# Minibinder substitutions against a YCII-related protein

Our target is a YCII-related domain-containing protein from Limosilactobacillus.

Target sequence: MYLIDIRLKGDQVTEDQLTAHRQWFSRHFEAGDFLIVGPSKSRAQSGLILARQMARKDLDQIITEDAFYPAGADYLVNEFEAKLVADQIKGDA

Starting minibinder, 77 residues: SLQARLAALERRLRRERRKHRRFVARFERRKENGELSPEQIAQNLATMQKMIRIIRSLWAAIDKVKARIFRGEDDDQ

The predicted pose of the binder on its target:
């Protein structure tokens, strides 16, 4: 699985960019590519995405489709193995 | 039918996503190899944004058709 920490850059974020960004993650959530999506409550202009297992090149393609790619955000990607997953995760969201 | 329209939109979306992927890969390779001037970099970024606007339009169109199907409007014969 992948944890993606998206950190918006710069002071020129437009409403059109935000709308496009929301369309992008909503589309991939509906497609099953993104399993959890939400804004960070600890860091301004930051969001977290949990993505399903896929080839890294396929994840990279998905990232390039974001309106903030490549200069508008930093995408910090951490691939990890989901060894333990609680059944309650959907109930607490 | 709404189902046929959905299938056509999804086929077009796959084509546009493939065009964008190839464009980005070429752009990044050329940029890393020092083959692009600052003006050419700006032109490529603008082209990528145009391609993404098309993809976003297709996402929106697909969502609209899916909502109509969910509401039971798929009676186009």
């Amino acid at each position: 699985m992948y944890l993606i920490d998206i950190r918006l850059k710069g002071d020129q974020v437009t409403e059109d960019q935000l709308t496009a960004h929301r369309q992008w993650f909503s589309r991939h959530f509906e497609a099953g590519d993104f399993l959890i999506v939400g804004p960070s409550k600890s860091r301004a202009q930051s969001g977290l995405i949990l993505a399903r297992q896929m080839a890294r090149k396929d994840l990279d393609q998905i990232i390039t489709e974001d309106a903030f790619y490549p200069a508008g955000a930093d995408y910090l990607v951490n691939e990890f193995e989901a060894k333990l997953v609680a059944d309650q995760i959907k109930g607490d969201a | 039918s709404l189902q046929a329209r959905l299938a056509a939109l999804e086929r077009r979306l796959r084509r546009e996503r493939r065009k964008h992927r190839r464009f980005v890969a070429r752009f990044e390779r050329r940029k890393e190899n020092g083959e692009l001037s600052p003006e050419q970099i700006a032109q490529n970024l603008a082209t990528m944004q145009k391609m993404i606007r098309i993809i976003r339009s297709l996402w929106a169109a697909i969502d609209k058709v899916k909502a109509r199907i969910f509401r039971g409007e798929d009676d186009d014969q």

Every structure and binding outcome I describe was predicted by computation, and none was measured in an assay.

## R56F/D63R

The first candidate carried R56F/D63R, both in the binder's second helix. Arg56 rested against the target's Ala20 and hydrogen-bonded to its Gln23, while Asp63 had no lasting contact.

After these substitutions, the binder showed a large loss in predicted affinity relative to the start. It could no longer be placed reliably on the target. Phenylalanine may have suited that partly polar spot poorly, but the charge reversal at position 63 could also have been responsible.

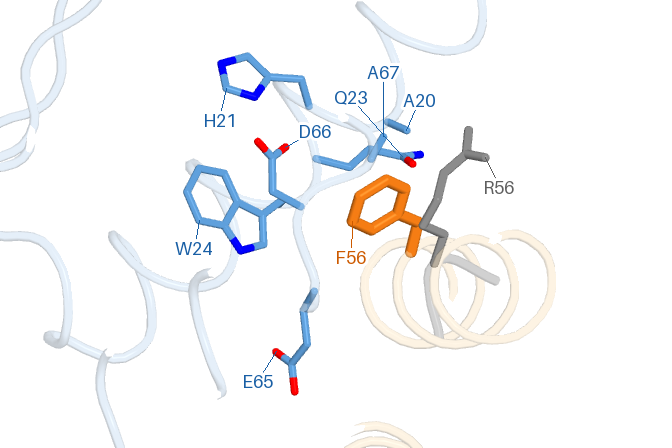
R56F near the target's Ala20, Gln23 and Trp24, with the old side chain gray, the new one orange and target residues blue. Only one of the repeated predictions is pictured each time, with dashes for its possible hydrogen bonds; the text counts only contacts that most of the models share.

## E28K

E28K reversed a charge in the binder's first helix, where Glu28 hydrogen-bonded to the target's Tyr69.

When it was modeled, the complex was about as stable as before, and the starting design stayed. Lysine only grazed Tyr69, which suggests that the hydrogen bond had been worth little.

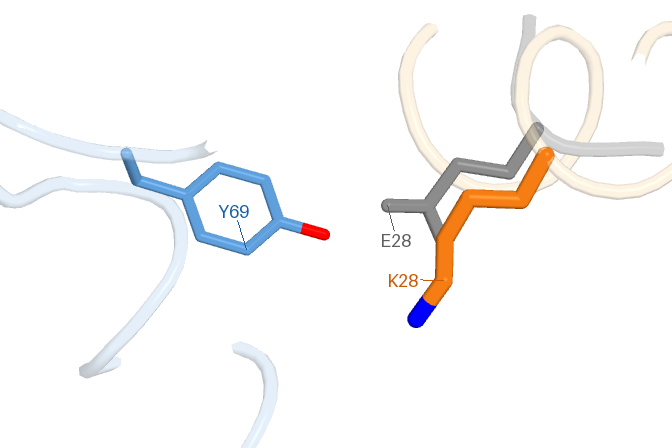
E28K beside the target's Tyr69.

## R17E/R21M

R17E/R21M changed neighboring turns of the first helix. The binder's Arg17 formed a salt bridge with the target's Glu65, and Arg21 lay against the target's Gln61.

With the binder carrying both, its predicted affinity fell steeply, and no dependable binding arrangement emerged. I suspect the glutamate, which would face a negative partner and turn attraction into repulsion, though it was not tried alone.

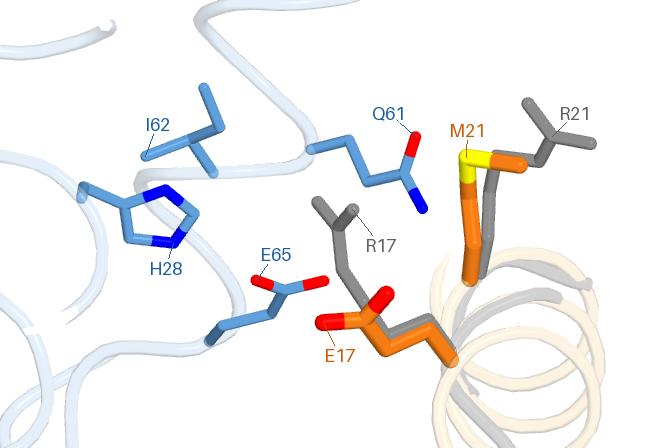
R17E/R21M with the target's Gln61 and Glu65.

## R56F/K66G

In R56F/K66G, the binder again gave up the arginine that touched the target's Ala20 and Gln23. It also lost Lys66, a positive charge close to the target's Arg27.

With this pair present, the modeled hold on the target loosened greatly, leaving no contacts I could trust. Any relief from charge repulsion was apparently outweighed, perhaps by the loss of Arg56 or by glycine's tendency to weaken a helix.

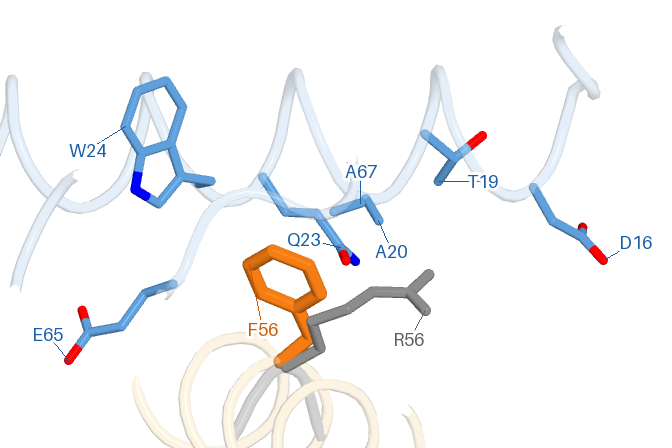
R56F among the target's Thr19, Ala20 and Gln23.

## H20L

H20L replaced a histidine in the binder's first helix that nestled against the target's Thr64 and Glu65.

I'd call this one a loser for predicted binding, by a wide margin. The candidate found no convincing position on the target. Both partners are polar, so histidine's flat, polar ring probably suited them better than a branched hydrocarbon.

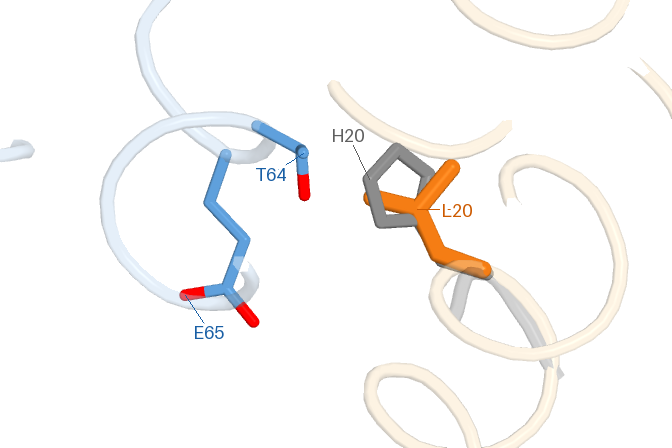
H20L next to the target's Thr64 and Glu65.

## R21S

R21S put a small, neutral serine where the binder's long Arg21 had leaned on the target's Gln61.

The binder with R21S was predicted to bind more avidly than the start, and it became the best design so far. Serine still sat against Gln61, so the contacts alone did not explain the gain. Possibly a short side chain kept that contact without the cost of immobilizing a flexible arginine.

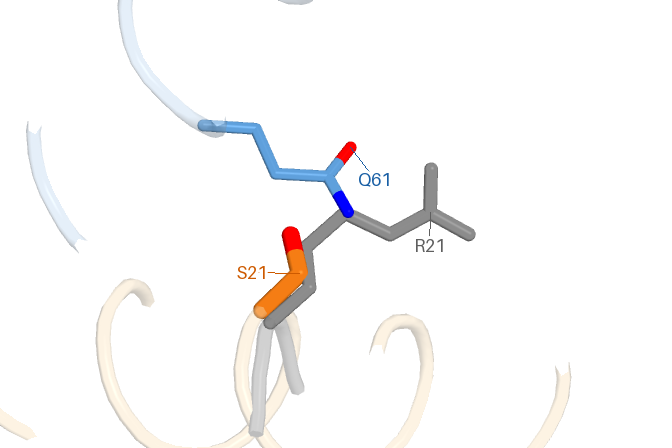
R21S beside the target's Gln61.

## H20L/M48Y

On that serine-bearing design, H20L/M48Y altered both helices. The binder's His20 met the target's Thr64 and Glu65, and Met48 lay against the target's Tyr69.

After the pair went in, computed affinity dropped far below that of the best design so far, and the binder's placement became uncertain. H20L had been enough to do this earlier, so we learned little about tyrosine at position 48.

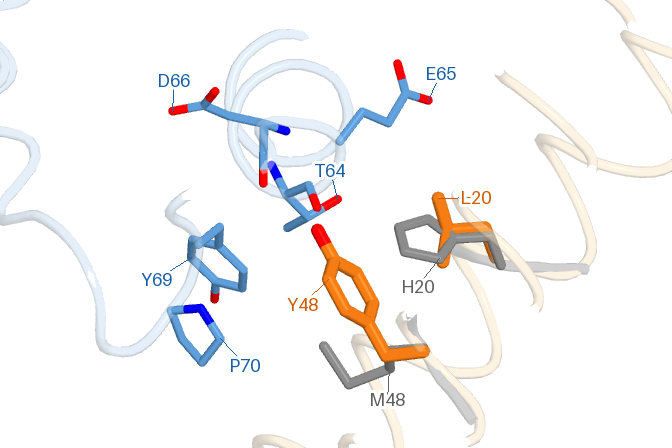
H20L/M48Y with the target's Thr64, Glu65, Tyr69 and Pro70.

## H20L with Ser21 in place

Next came H20L alone on the Ser21 binder, again removing the ring that touched the target's Thr64 and Glu65.

When this was modeled, the complex was severely destabilized and had no well-defined geometry. The preference for histidine over leucine thus held with either arginine or serine next door.

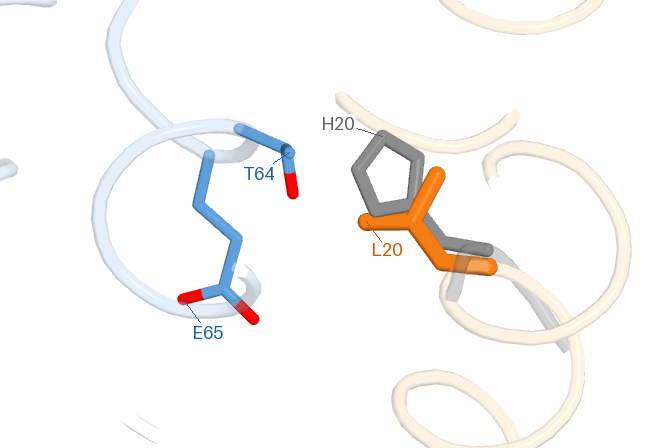
H20L near the target's Thr64 and Glu65.

## E10L/W59R

E10L/W59R paired two very different binder positions. Glu10, in the first helix, made no regular contact, whereas Trp59, in the second, spread across the target's Gln23, Trp24 and Arg27.

Once the binder carried these, its expected affinity fell sharply, with no credible docking. Arginine would remove a broad aromatic surface and bring positive charge toward Arg27, making W59R the likelier cause, although E10L may have contributed.

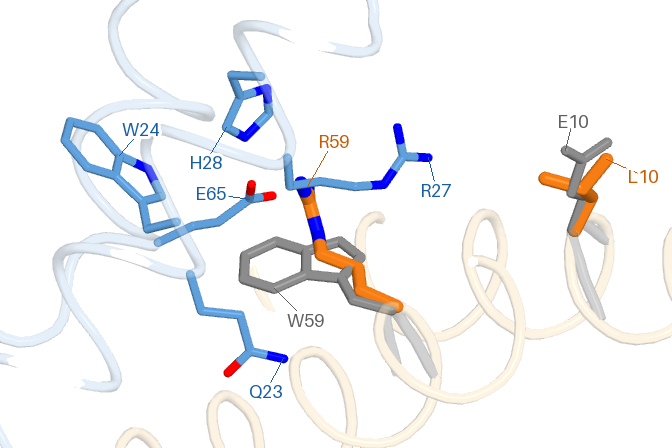
E10L/W59R, with the target's Gln23, Trp24 and Arg27.

## Q49Y/R56L

Q49Y/R56L lay in the binder's second helix. Gln49 just brushed the target's Ala67 and Tyr69. Arg56 pressed on the target's Ala20 and Gln23 and hydrogen-bonded to the latter, including through backbone.

With both present, the predicted grip was much looser, and the new contacts could not be assigned. Another hydrophobic replacement for Arg56 had accompanied a loss, but a bulky tyrosine might also have crowded the target's loop.

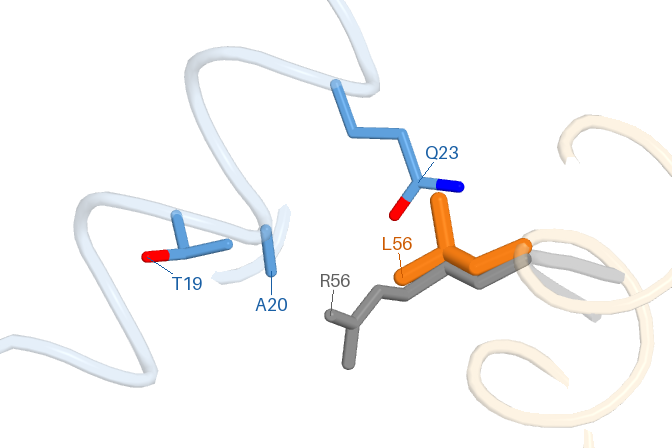
R56L by the target's Thr19, Ala20 and Gln23.

## A25R/I52V

A25R/I52V enlarged the binder's Ala25, which had no consistent target partner, and trimmed Ile52, which reached from the second helix to the target's Glu65.

I'd call the pair a heavy loser for modeled binding. With no reliable complex to inspect, the cause stayed open: valine may have been too short, or the new arginine may have intruded.

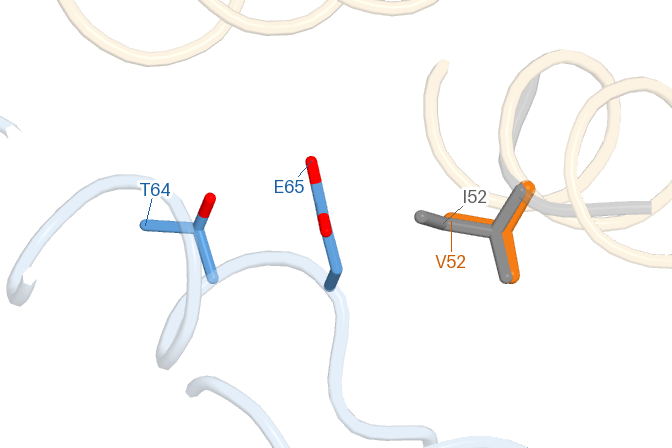
I52V near the target's Thr64 and Glu65.

## M48L/R56N

M48L/R56N replaced the binder's methionine against the target's Tyr69 and its arginine against the target's Ala20 and Gln23.

This candidate was expected to bind far less avidly than the best design so far, and its position was unresolved. Asparagine is polar but short, so arginine's reach or charge may have mattered. Remember, though, that position 56 never changed alone.

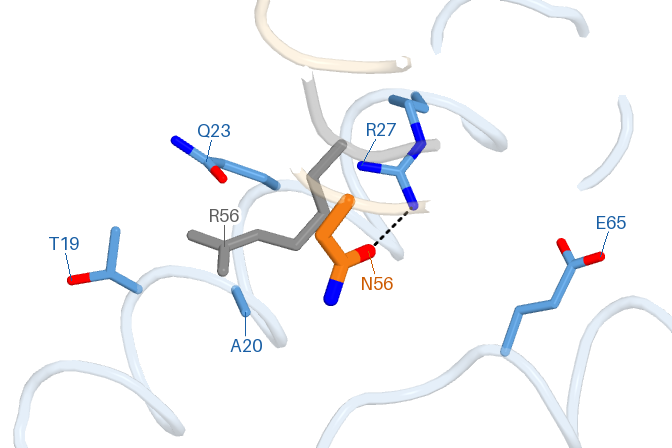
R56N with the target's Ala20, Gln23 and Arg27.

## S21A/A60L

S21A/A60L took the hydroxyl from the binder's Ser21, which contacted the target's Gln61. It also enlarged Ala60, in the second helix, which skimmed the target's Gln23.

After these substitutions, the binder showed a gain in predicted affinity, and both were carried forward. Ala21 kept the Gln61 contact, Leu60 still only skimmed Gln23, and the binder's Arg56 lost its backbone hydrogen bond with Gln23. None of that explained the gain. Alanine favors helices more than serine does, which may have helped, but neither substitution was isolated.

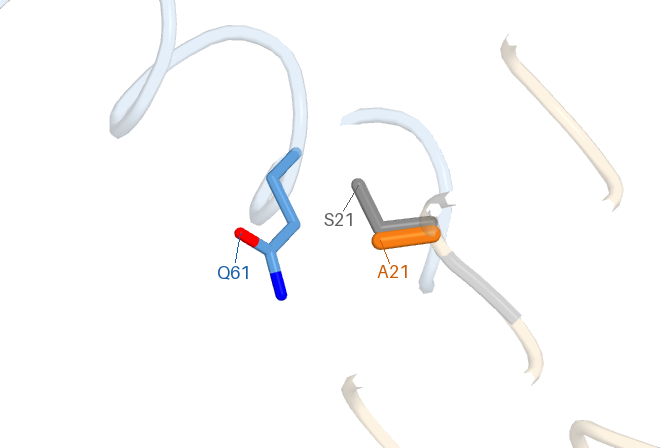
S21A beside the target's Gln61.

## R17S/A21L

R17S/A21L shortened the binder's Arg17, which lay along the target's Glu65 in a salt bridge, and added bulk at Ala21, against the target's Gln61.

When the pair was modeled, the complex was strongly destabilized and its arrangement became doubtful. Losing the salt bridge was one plausible cause, and an awkward fit of branched leucine against Gln61 was another.

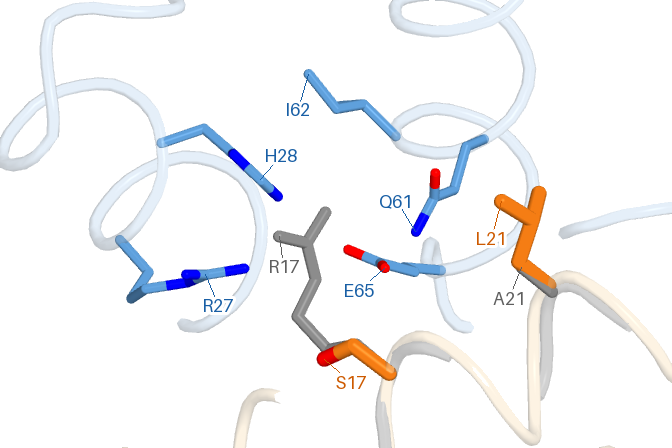
R17S/A21L with the target's Gln61, Ile62 and Glu65.

## I52K/F70E

I52K/F70E exchanged hydrophobic residues for charged ones in the binder's second helix. Ile52 rested on the target's Glu65, while Phe70 had no sustained contact.

With the binder carrying both, predicted affinity rose, making this the best design so far. Lys52 kept the Glu65 contact and hydrogen-bonded to the target's backbone at Thr64, Asp66 and Tyr69. The binder's Gln49 gained a hydrogen bond to the Tyr69 backbone, while its Arg56 lost the remaining one to the target's Gln23. Glu70 found no steady partner.

Lysine's charged tip suits the backbone carbonyls left exposed where a helix gives way to a loop. That was my favored explanation, though F70E may have shared the credit.

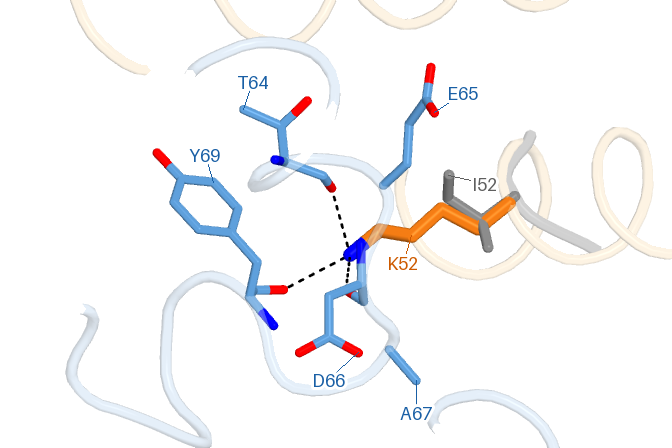
I52K among the target's Thr64, Glu65, Asp66 and Tyr69.

## E28K/L60A

E28K/L60A repeated the charge reversal at the binder's Glu28, still hydrogen-bonded to the target's Tyr69. It also restored alanine at position 60, where leucine lightly touched the target's Gln23.

With both present, the computed hold on the target tightened, and the pair was kept. Lys28 only grazed Tyr69, Ala60 made no regular contact, and the binder's Met48 now also reached the target's Pro70. That extra packing may have helped. Since E28K alone had been neutral earlier, the gain could have come from L60A, the combination or the changed background.

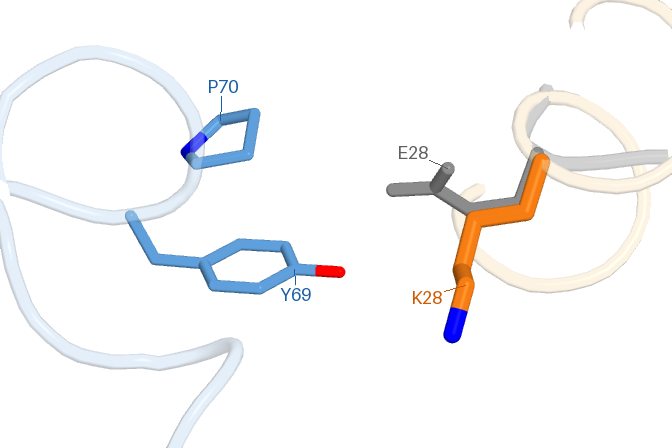
E28K near the target's Tyr69 and Pro70.

## R21A/E28K/I52K/F70E

The best design overall carried R21A/E28K/I52K/F70E. It was predicted to bind far better than the start, with a confidently modeled interface.

Its sequence: SLQARLAALERRLRRERRKHARFVARFKRRKENGELSPEQIAQNLATMQKMKRIIRSLWAAIDKVKARIERGEDDDQ

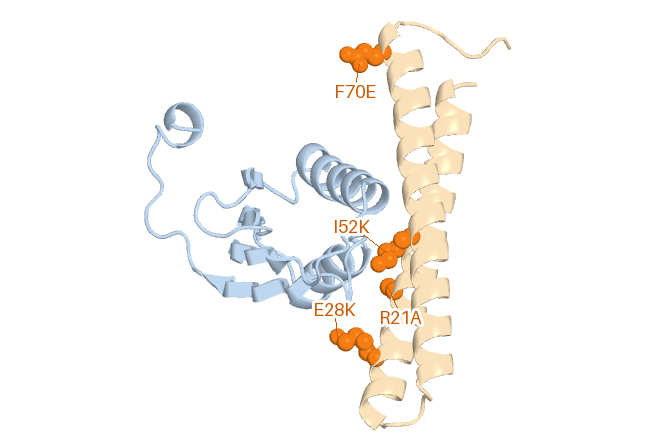
The whole final complex, with the target pale blue, the binder pale orange and side chains that differ from the start as orange spheres.

So what does this target want? On the binder's first helix, the predictions favored a positive Arg17 opposite the target's Glu65, His20's polar ring against Thr64 and Glu65, and a small residue at position 21 against Gln61. The binder's Val24, never varied, added packing on Thr64.

On the second helix, they favored a long, positive hydrogen-bond donor, Lys52, reaching the target's backbone from Thr64 into the loop. The binder's Gln49 also bonded to that loop, while its hydrophobic Leu45 and Met48 together covered the target's Tyr69 and Pro70. Farther along, the favored designs kept a long Arg56 against the target's Ala20 and Gln23, and an aromatic Trp59 across the target's Gln23, Trp24 and Arg27.

The predictions argued most directly against leucine at binder position 20. They also disfavored replacing Arg17, Arg56 or Trp59, or shortening position 52 to valine, though those warnings rested on paired substitutions.